The target is a DUF4145 domain-containing protein from Candidatus Pacearchaeota archaeon.

Target sequence: MEDIIQEKISADHLLYVSLKYTKTGDVIINLILRWKSIINRCFDALLADAKKRKKIKEIPTIPKHRIEILKEMFKDNENVTKVIEVYEFFNKIQGLDKNVEHEYRKNLTLNVFYNGQWIAINMDKLKEYNALLESFISFVKQSF

Starting binder sequence: QSAAKLIVEIIEAKIDAKEKTSPDEYKEFIKAAIENLQEFRKDLKEKIKKPKNKITKKLYQEDLEVYEKLYDKLVKKLEQ

Folding the sequences together gives this model.
């Protein structure tokens, strides 16, 4: 948990400090990749606990199989299900079609084409992702 | 750490690309970056005085060091 908290502090610095003054789509991508890393560490912790409690035999080494186990284990948990969906998006984001609006300006927006739809990632959307991540980290902390 | 160094590399690359592809926008891009960095410097100096914890203090200190160097470079580019 300490490593997760330290990474979250660093991500908060990007969101609330760095991005305010270095308004580029690339900084948004960097923040999202850090959030992906934090979510992965949380998934590792959940899978390790599940194996320790003998809810699963083995932790898969293949990333897709890891995600499928997590989806099944937490299918009735809306917050975890939403985090998994967001993680799958973050995991693909670098290879998706993108354009950027208002670079270095107040209303910086990274537009990303995902699953047939353009998603607008502005400051409000980033704060929405951050709130979801904070709720997920709290859930993971309570699970141990 | 190195988030600040990575961001600086990104900004420098974007400025170099603008110089080559959009020379008319190049100086406007540099001016905007300089204005942002001046405000950033002020904010960082205040935040270093009252950090939330040791980790954030270190992050502010690293930011100030790295972004002051970028600021100096951009001012020189605008003067040429």

Every structure and binding outcome described here is a computational prediction rather than a measurement.

## Design 1: Ile7Met

What does Ile7Met, in the binder's first helix, do to the starting sequence?

Result: It is predicted to diminish binding sharply. Ile7 rests against target Thr22 and Val27, whereas the methionine variant has no reliable bound arrangement. A long, flexible side chain may fit here less well than compact isoleucine. The starting sequence remains the parent sequence, the best so far, on which each new mutation is made.

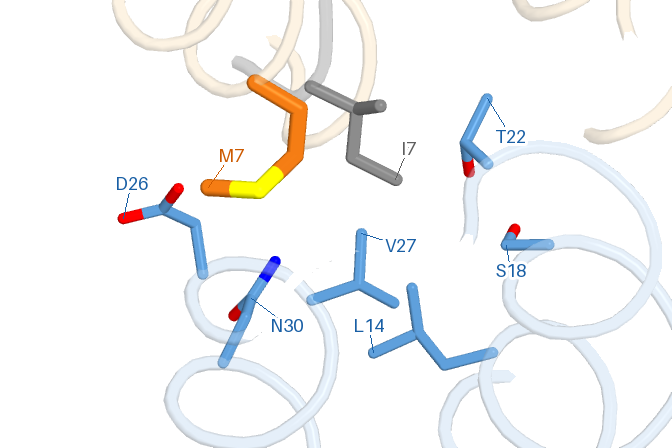
Ile7Met near target Thr22 and Val27, with the old side chain gray, the new one orange and target residues blue. In every panel, a dashed line is a polar contact in that particular model; the text counts only contacts that most of the models share.

## Design 2: Leu59Ala

How does Leu59Ala, in the binder's third helix, fare?

Result: A large drop in binding is predicted. Leu59 lies against target His13, and with alanine the binder cannot be placed with confidence. A lone methyl group is probably too short to cover the histidine ring, so leucine stays.

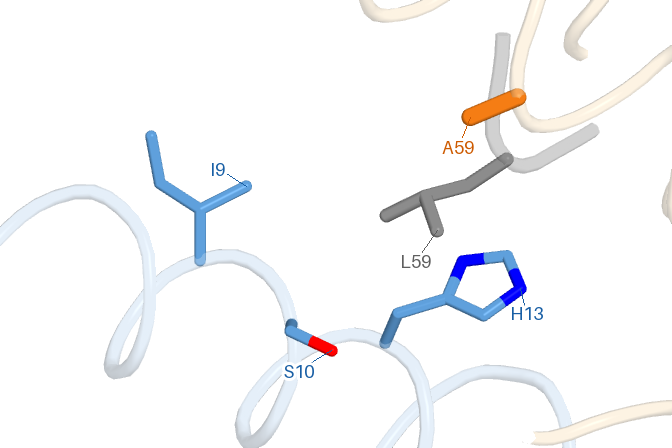
Leu59Ala overlaid on the parent's pose, near target Ile9, Ser10 and His13.

## Design 3: Ile7Val

What follows from Ile7Val in the binder's first helix?

Result: This mutation is predicted to diminish binding greatly, leaving the complex uncertain. Valine keeps isoleucine's branching but has one less carbon to offer target Thr22 and Val27. Since methionine also fares poorly, the site seems to need both the length and the shape of isoleucine, which is retained.

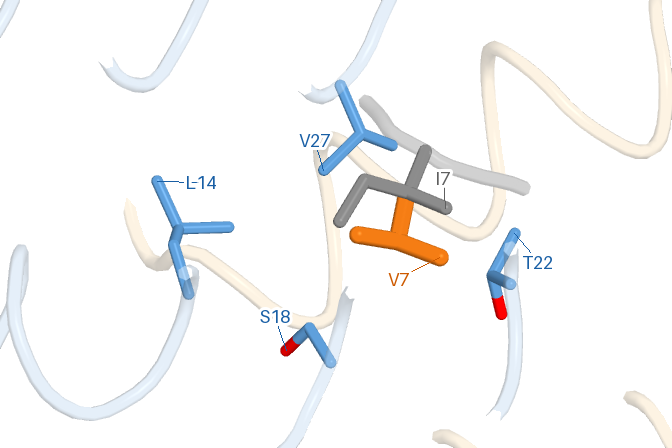
Ile7Val near target Thr22 and Val27.

## Design 4: Tyr60Asn

What is the effect of Tyr60Asn in the binder's third helix?

Result: Predicted binding is diminished, and the mutation is dropped. Tyr60 presses against target His13 and Val17, which the smaller, polar asparagine only grazes. Binder Ile7 and Ile11 also lose their contact with target Thr22, while binder Phe40 gains one. The large ring may therefore help seat the whole binder.

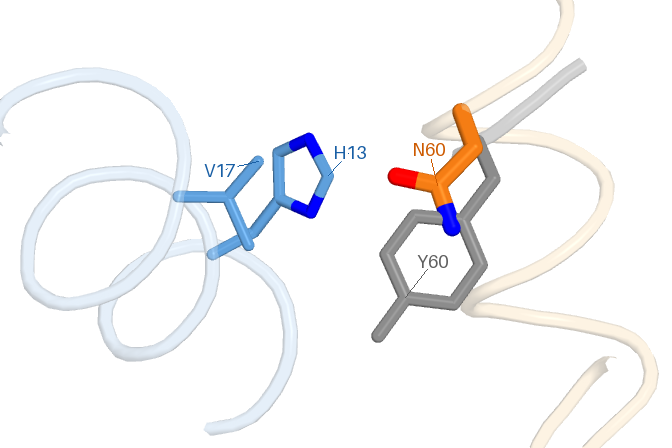
Tyr60Asn beside target His13 and Val17.

## Design 5: Lys47Val

How does binding respond to Lys47Val in the binder's second helix?

Result: The mutation is predicted to diminish binding. Lys47 only brushes target Val17, yet the valine variant has no dependable pose. So faint a contact does not explain the loss, though valine's weaker tendency to form helices could contribute. Lysine stays.

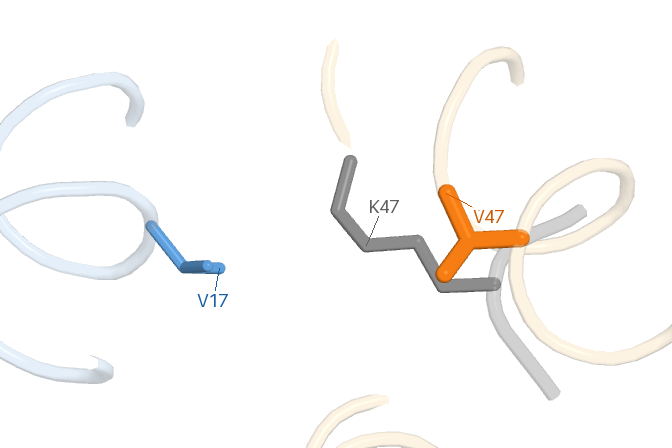
Lys47Val near target Val17.

## Design 6: Ile55Met

What happens with Ile55Met, in the binder's third helix?

Result: Binding is expected to diminish. Both side chains lie against target Gln6 and Ile9, so the contacts alone do not account for the difference. Methionine may pay more to hold its flexible chain still. The parent sequence keeps isoleucine.

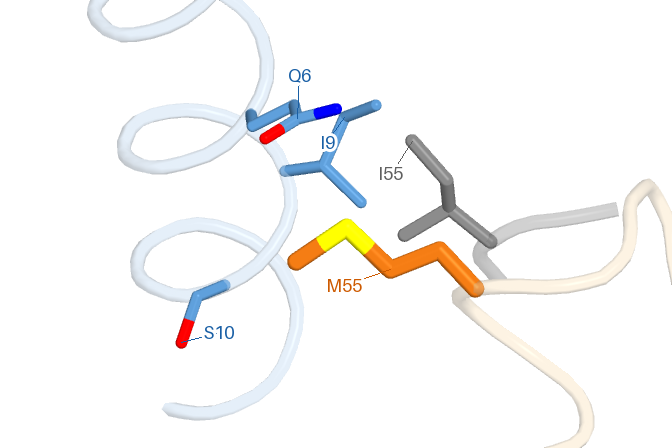
Ile55Met beside target Gln6, Ile9 and Ser10.

## Design 7: Glu39Asp

Does Glu39Asp, in the binder's second helix, alter binding?

Result: Predicted binding is essentially unchanged. Aspartate is one carbon shorter than glutamate, but it carries the same negative charge and still leans on target Tyr21. Exact length appears to matter little between these two acids, and Glu39 remains.

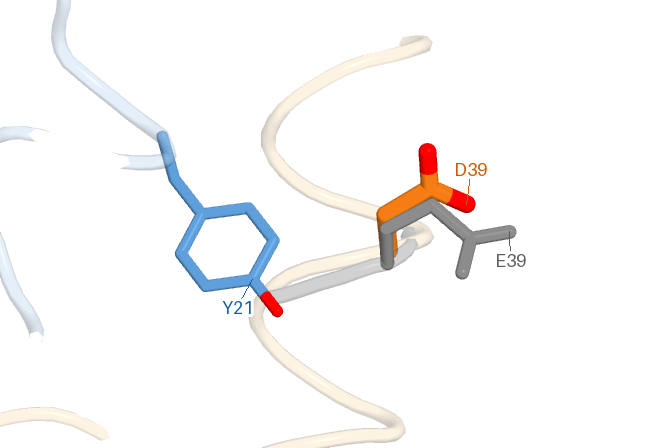
Glu39Asp beside target Tyr21.

## Design 8: Asn36Tyr

What comes of Asn36Tyr in the binder's second helix?

Result: The change is predicted to diminish binding severely. Asn36 sits against target Tyr21, but no convincing complex emerges with tyrosine in its place. The spot may suit a small amide better than a bulky ring. Asparagine is kept.

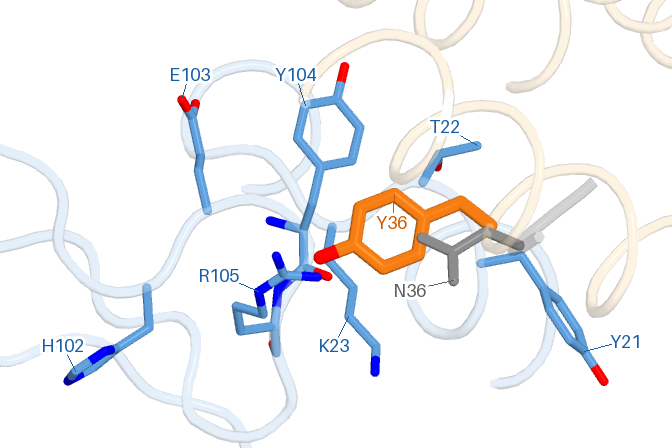
Asn36Tyr overlaid on the parent's pose, near target Tyr21, Lys23 and Tyr104.

## Design 9: Ala32Ser

How does Ala32Ser, also in the binder's second helix, compare with the parent sequence?

Result: Predicted binding falls steeply. Ala32 makes only glancing contact with target Arg105, and the serine variant's position on the target is uncertain. That contact says little about the cause. Serine's hydroxyl may be unwelcome here, or it may weaken the helix. Alanine stays.

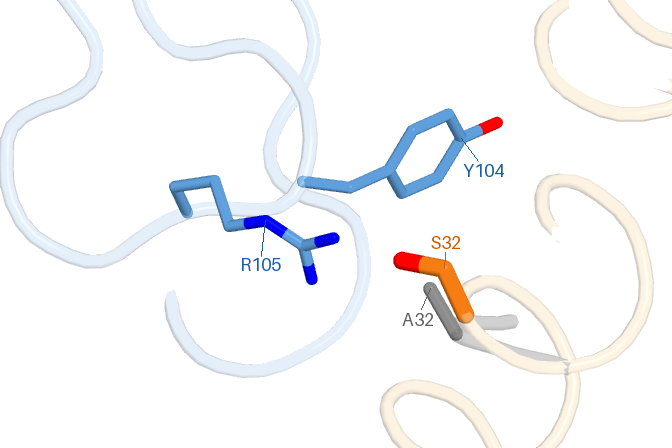
Ala32Ser overlaid on the parent's pose, near target Tyr104 and Arg105.

## Design 10: Asn53Val

What does Asn53Val do in the loop before the binder's third helix?

Result: It is predicted to diminish binding markedly, with no trustworthy pose. Asn53 scarcely reaches target Ile9, so lost contact is an unlikely explanation. Asparagine can adopt backbone shapes and cap helices in ways valine cannot, which may matter in this loop. The mutation is discarded.

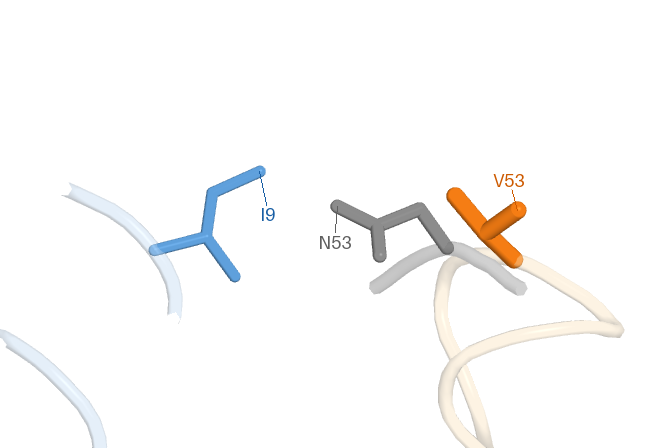
Asn53Val overlaid on the parent's pose, near target Ile9.

## Design 11: Phe40Trp

What is the outcome of Phe40Trp in the binder's second helix?

Result: Much weaker binding is predicted. Phe40 nestles against target Val17 and Tyr21, whereas the tryptophan variant finds no well-defined placement. The double ring is plausibly too large for the space a single ring fills, and phenylalanine is retained.

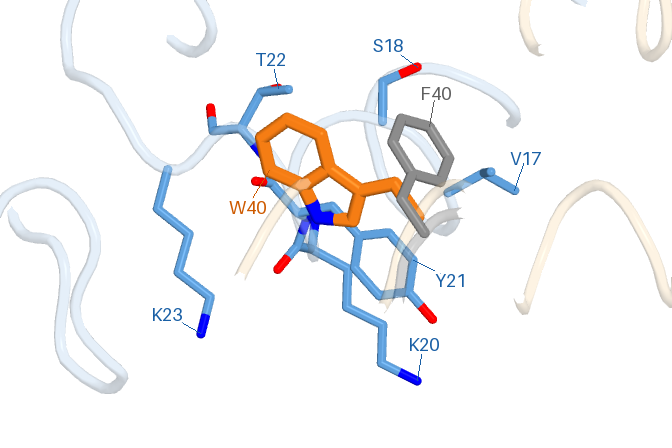
Phe40Trp overlaid on the parent's pose, near target Val17 and Tyr21.

## Design 12: Ile10Gln

How does Ile10Gln, in the binder's first helix, affect binding?

Result: It is predicted to boost binding. Ile10 sets a nonpolar side chain against the charged target residue Asp26. Glutamine keeps that contact and adds a hydrogen bond to target Asn30, so its amide seems the better match for this polar patch. This design becomes the parent sequence.

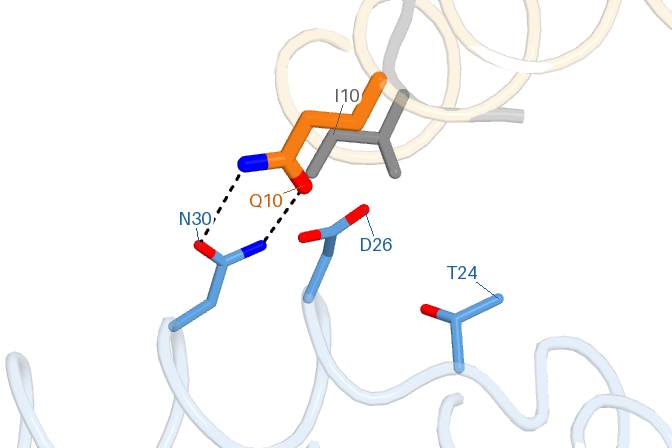
Ile10Gln near target Thr24, Asp26 and Asn30.

## Design 13: Glu39Arg

With Gln10 in place, what does Glu39Arg do in the binder's second helix?

Result: The mutation is predicted to diminish binding substantially. Glu39 rests on target Tyr21, but the arginine variant has no credible bound pose. Given that aspartate is tolerated, the likely trouble is reversed charge or added bulk, perhaps because target Lys20 and Lys23 flank Tyr21 in sequence. Glutamate stays.

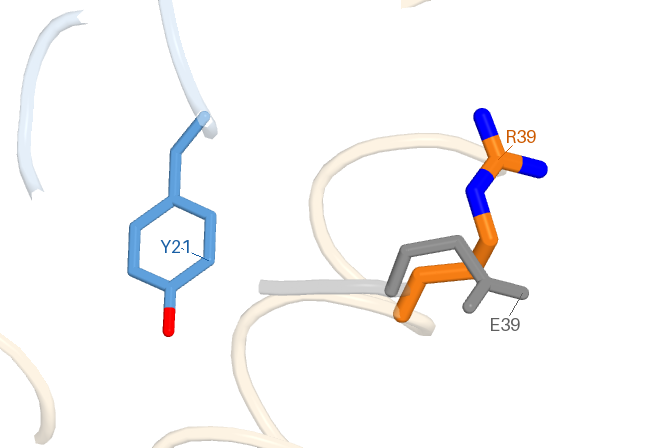
Glu39Arg beside target Tyr21.

## Design 14: Asn36Ile

How does Asn36Ile fare in the binder's second helix?

Result: A heavy loss of binding is predicted. In the current parent sequence, Asn36 only skims target Tyr21 and Tyr104, yet with isoleucine the complex becomes uncertain. Taken with the tyrosine variant, this suggests a need for a small polar side chain, although these light contacts do not establish why. Asn36 remains.

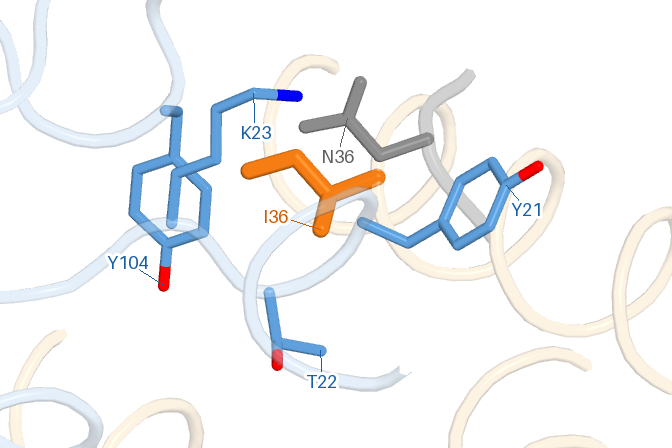
Asn36Ile overlaid on the parent's pose, near target Tyr21, Lys23 and Tyr104.

## Design 15: Ala3Gln

What follows from Ala3Gln, near the start of the binder's first helix?

Result: This mutation is predicted to boost binding strongly. Ala3 hardly reaches target Leu14 and Arg34. Glutamine lies along target Ser10 and Leu14 and forms hydrogen bonds to the Ser10 backbone and to Arg34. Binder Lys14 also gains packing against target Glu103. Glutamine's length and its amide, which can both donate and accept hydrogen bonds, probably explain the gain. Gln3 joins Gln10 in the parent sequence.

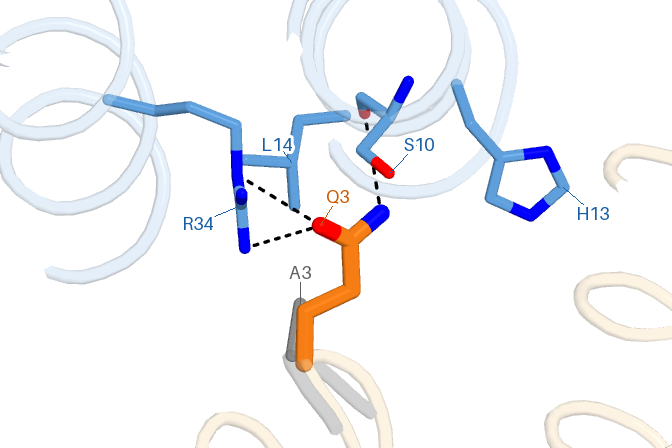
Ala3Gln among target Ser10, His13, Leu14 and Arg34.

## Design 16: Ala32Val

What effect does Ala32Val have in the binder's second helix?

Result: Binding is predicted to stay about level. Ala32 now brushes target Tyr104 and Arg105. Valine makes fuller contact with Tyr104, and binder Leu6 comes to rest on target Asn30, but these additions bring no net gain. Though tested in a different parent sequence from serine, valine suggests that small nonpolar groups suit this position. Alanine is kept.

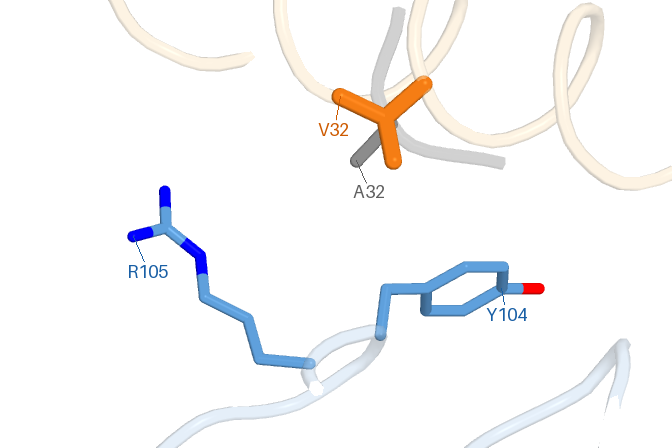
Ala32Val beside target Tyr104 and Arg105.

## Design 17: Tyr60Phe

Does Tyr60Phe, in the binder's third helix, change binding?

Result: The prediction shows no appreciable change. Phenylalanine covers target His13 and Val17 as tyrosine does. Together with the loss seen for asparagine, this suggests that the ring matters and the hydroxyl is dispensable. The parent sequence keeps Tyr60.

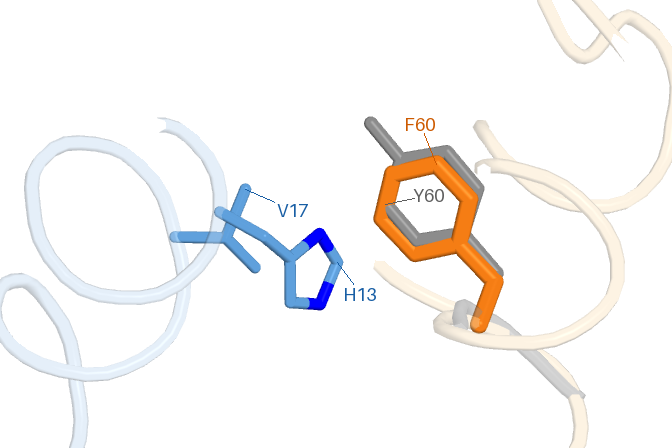
Tyr60Phe beside target His13 and Val17.

## Design 18: Phe29Asp

What does Phe29Asp do in the binder's second helix?

Result: A boost in binding is predicted, and the mutation is kept. Phe29 lies against target Tyr104. Aspartate preserves that contact and adds a salt bridge to target Arg105, which also gains a hydrogen bond from the backbone of binder Glu28 and packing from binder Ala32. Binder Ile11 picks up target Thr24, while binder Phe40 loses target Val17. Pairing with the arginine's positive charge seems to outweigh giving up the ring.

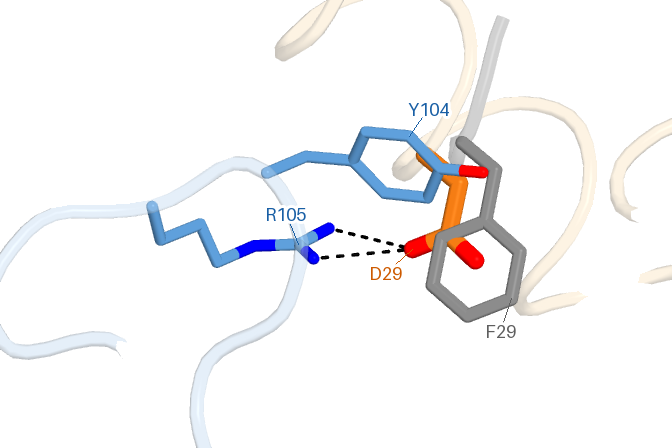
Phe29Asp beside target Tyr104 and Arg105.

## What this target wants from a binder

The best design overall is Ala3Gln/Ile10Gln/Phe29Asp. It has a confidently modelled interface and is predicted to bind far better than the starting sequence.

Final binder sequence: QSQAKLIVEQIEAKIDAKEKTSPDEYKEDIKAAIENLQEFRKDLKEKIKKPKNKITKKLYQEDLEVYEKLYDKLVKKLEQ

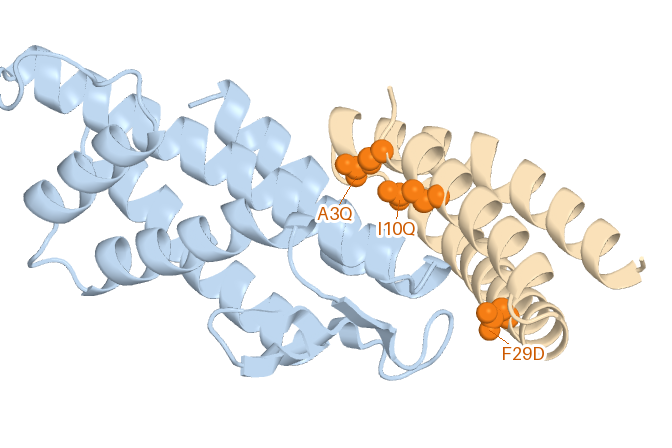
The final complex, with the target pale blue, the binder pale orange and the side chains that differ from the start as orange spheres.

The predictions favor keeping closely fitted nonpolar side chains on the target's helices. On the binder, these are isoleucine at 7 against target Thr22 and Val27, phenylalanine at 40 against Tyr21, isoleucine at 55 against Gln6 and Ile9, leucine at 59 against His13, and tyrosine or phenylalanine at 60 against His13 and Val17.

Around these, they favor polar side chains that reach a partner: glutamine at binder position 3 for target Ser10 and Arg34, glutamine at 10 for Asn30, and aspartate at 29 for Arg105. Binder position 39 does best with an acid, 32 with alanine or valine, and 36 with asparagine, which in the final model hydrogen-bonds to target Lys23 and the Tyr104 backbone. Other polar links are modelled but untested by mutation: binder Lys14 with target Asp26 and Glu103, binder Asp43 with target Lys20 and Tyr21, and binder Asp63 with target His13.

The predictions argue against resizing binder Ile7, shrinking Leu59 or Tyr60, enlarging Phe40, and placing methionine at 55, serine at 32, tyrosine or isoleucine at 36, or arginine at 39. They also disfavor valine in place of binder Lys47 or Asn53, showing that a residue with little target contact may still be costly to change.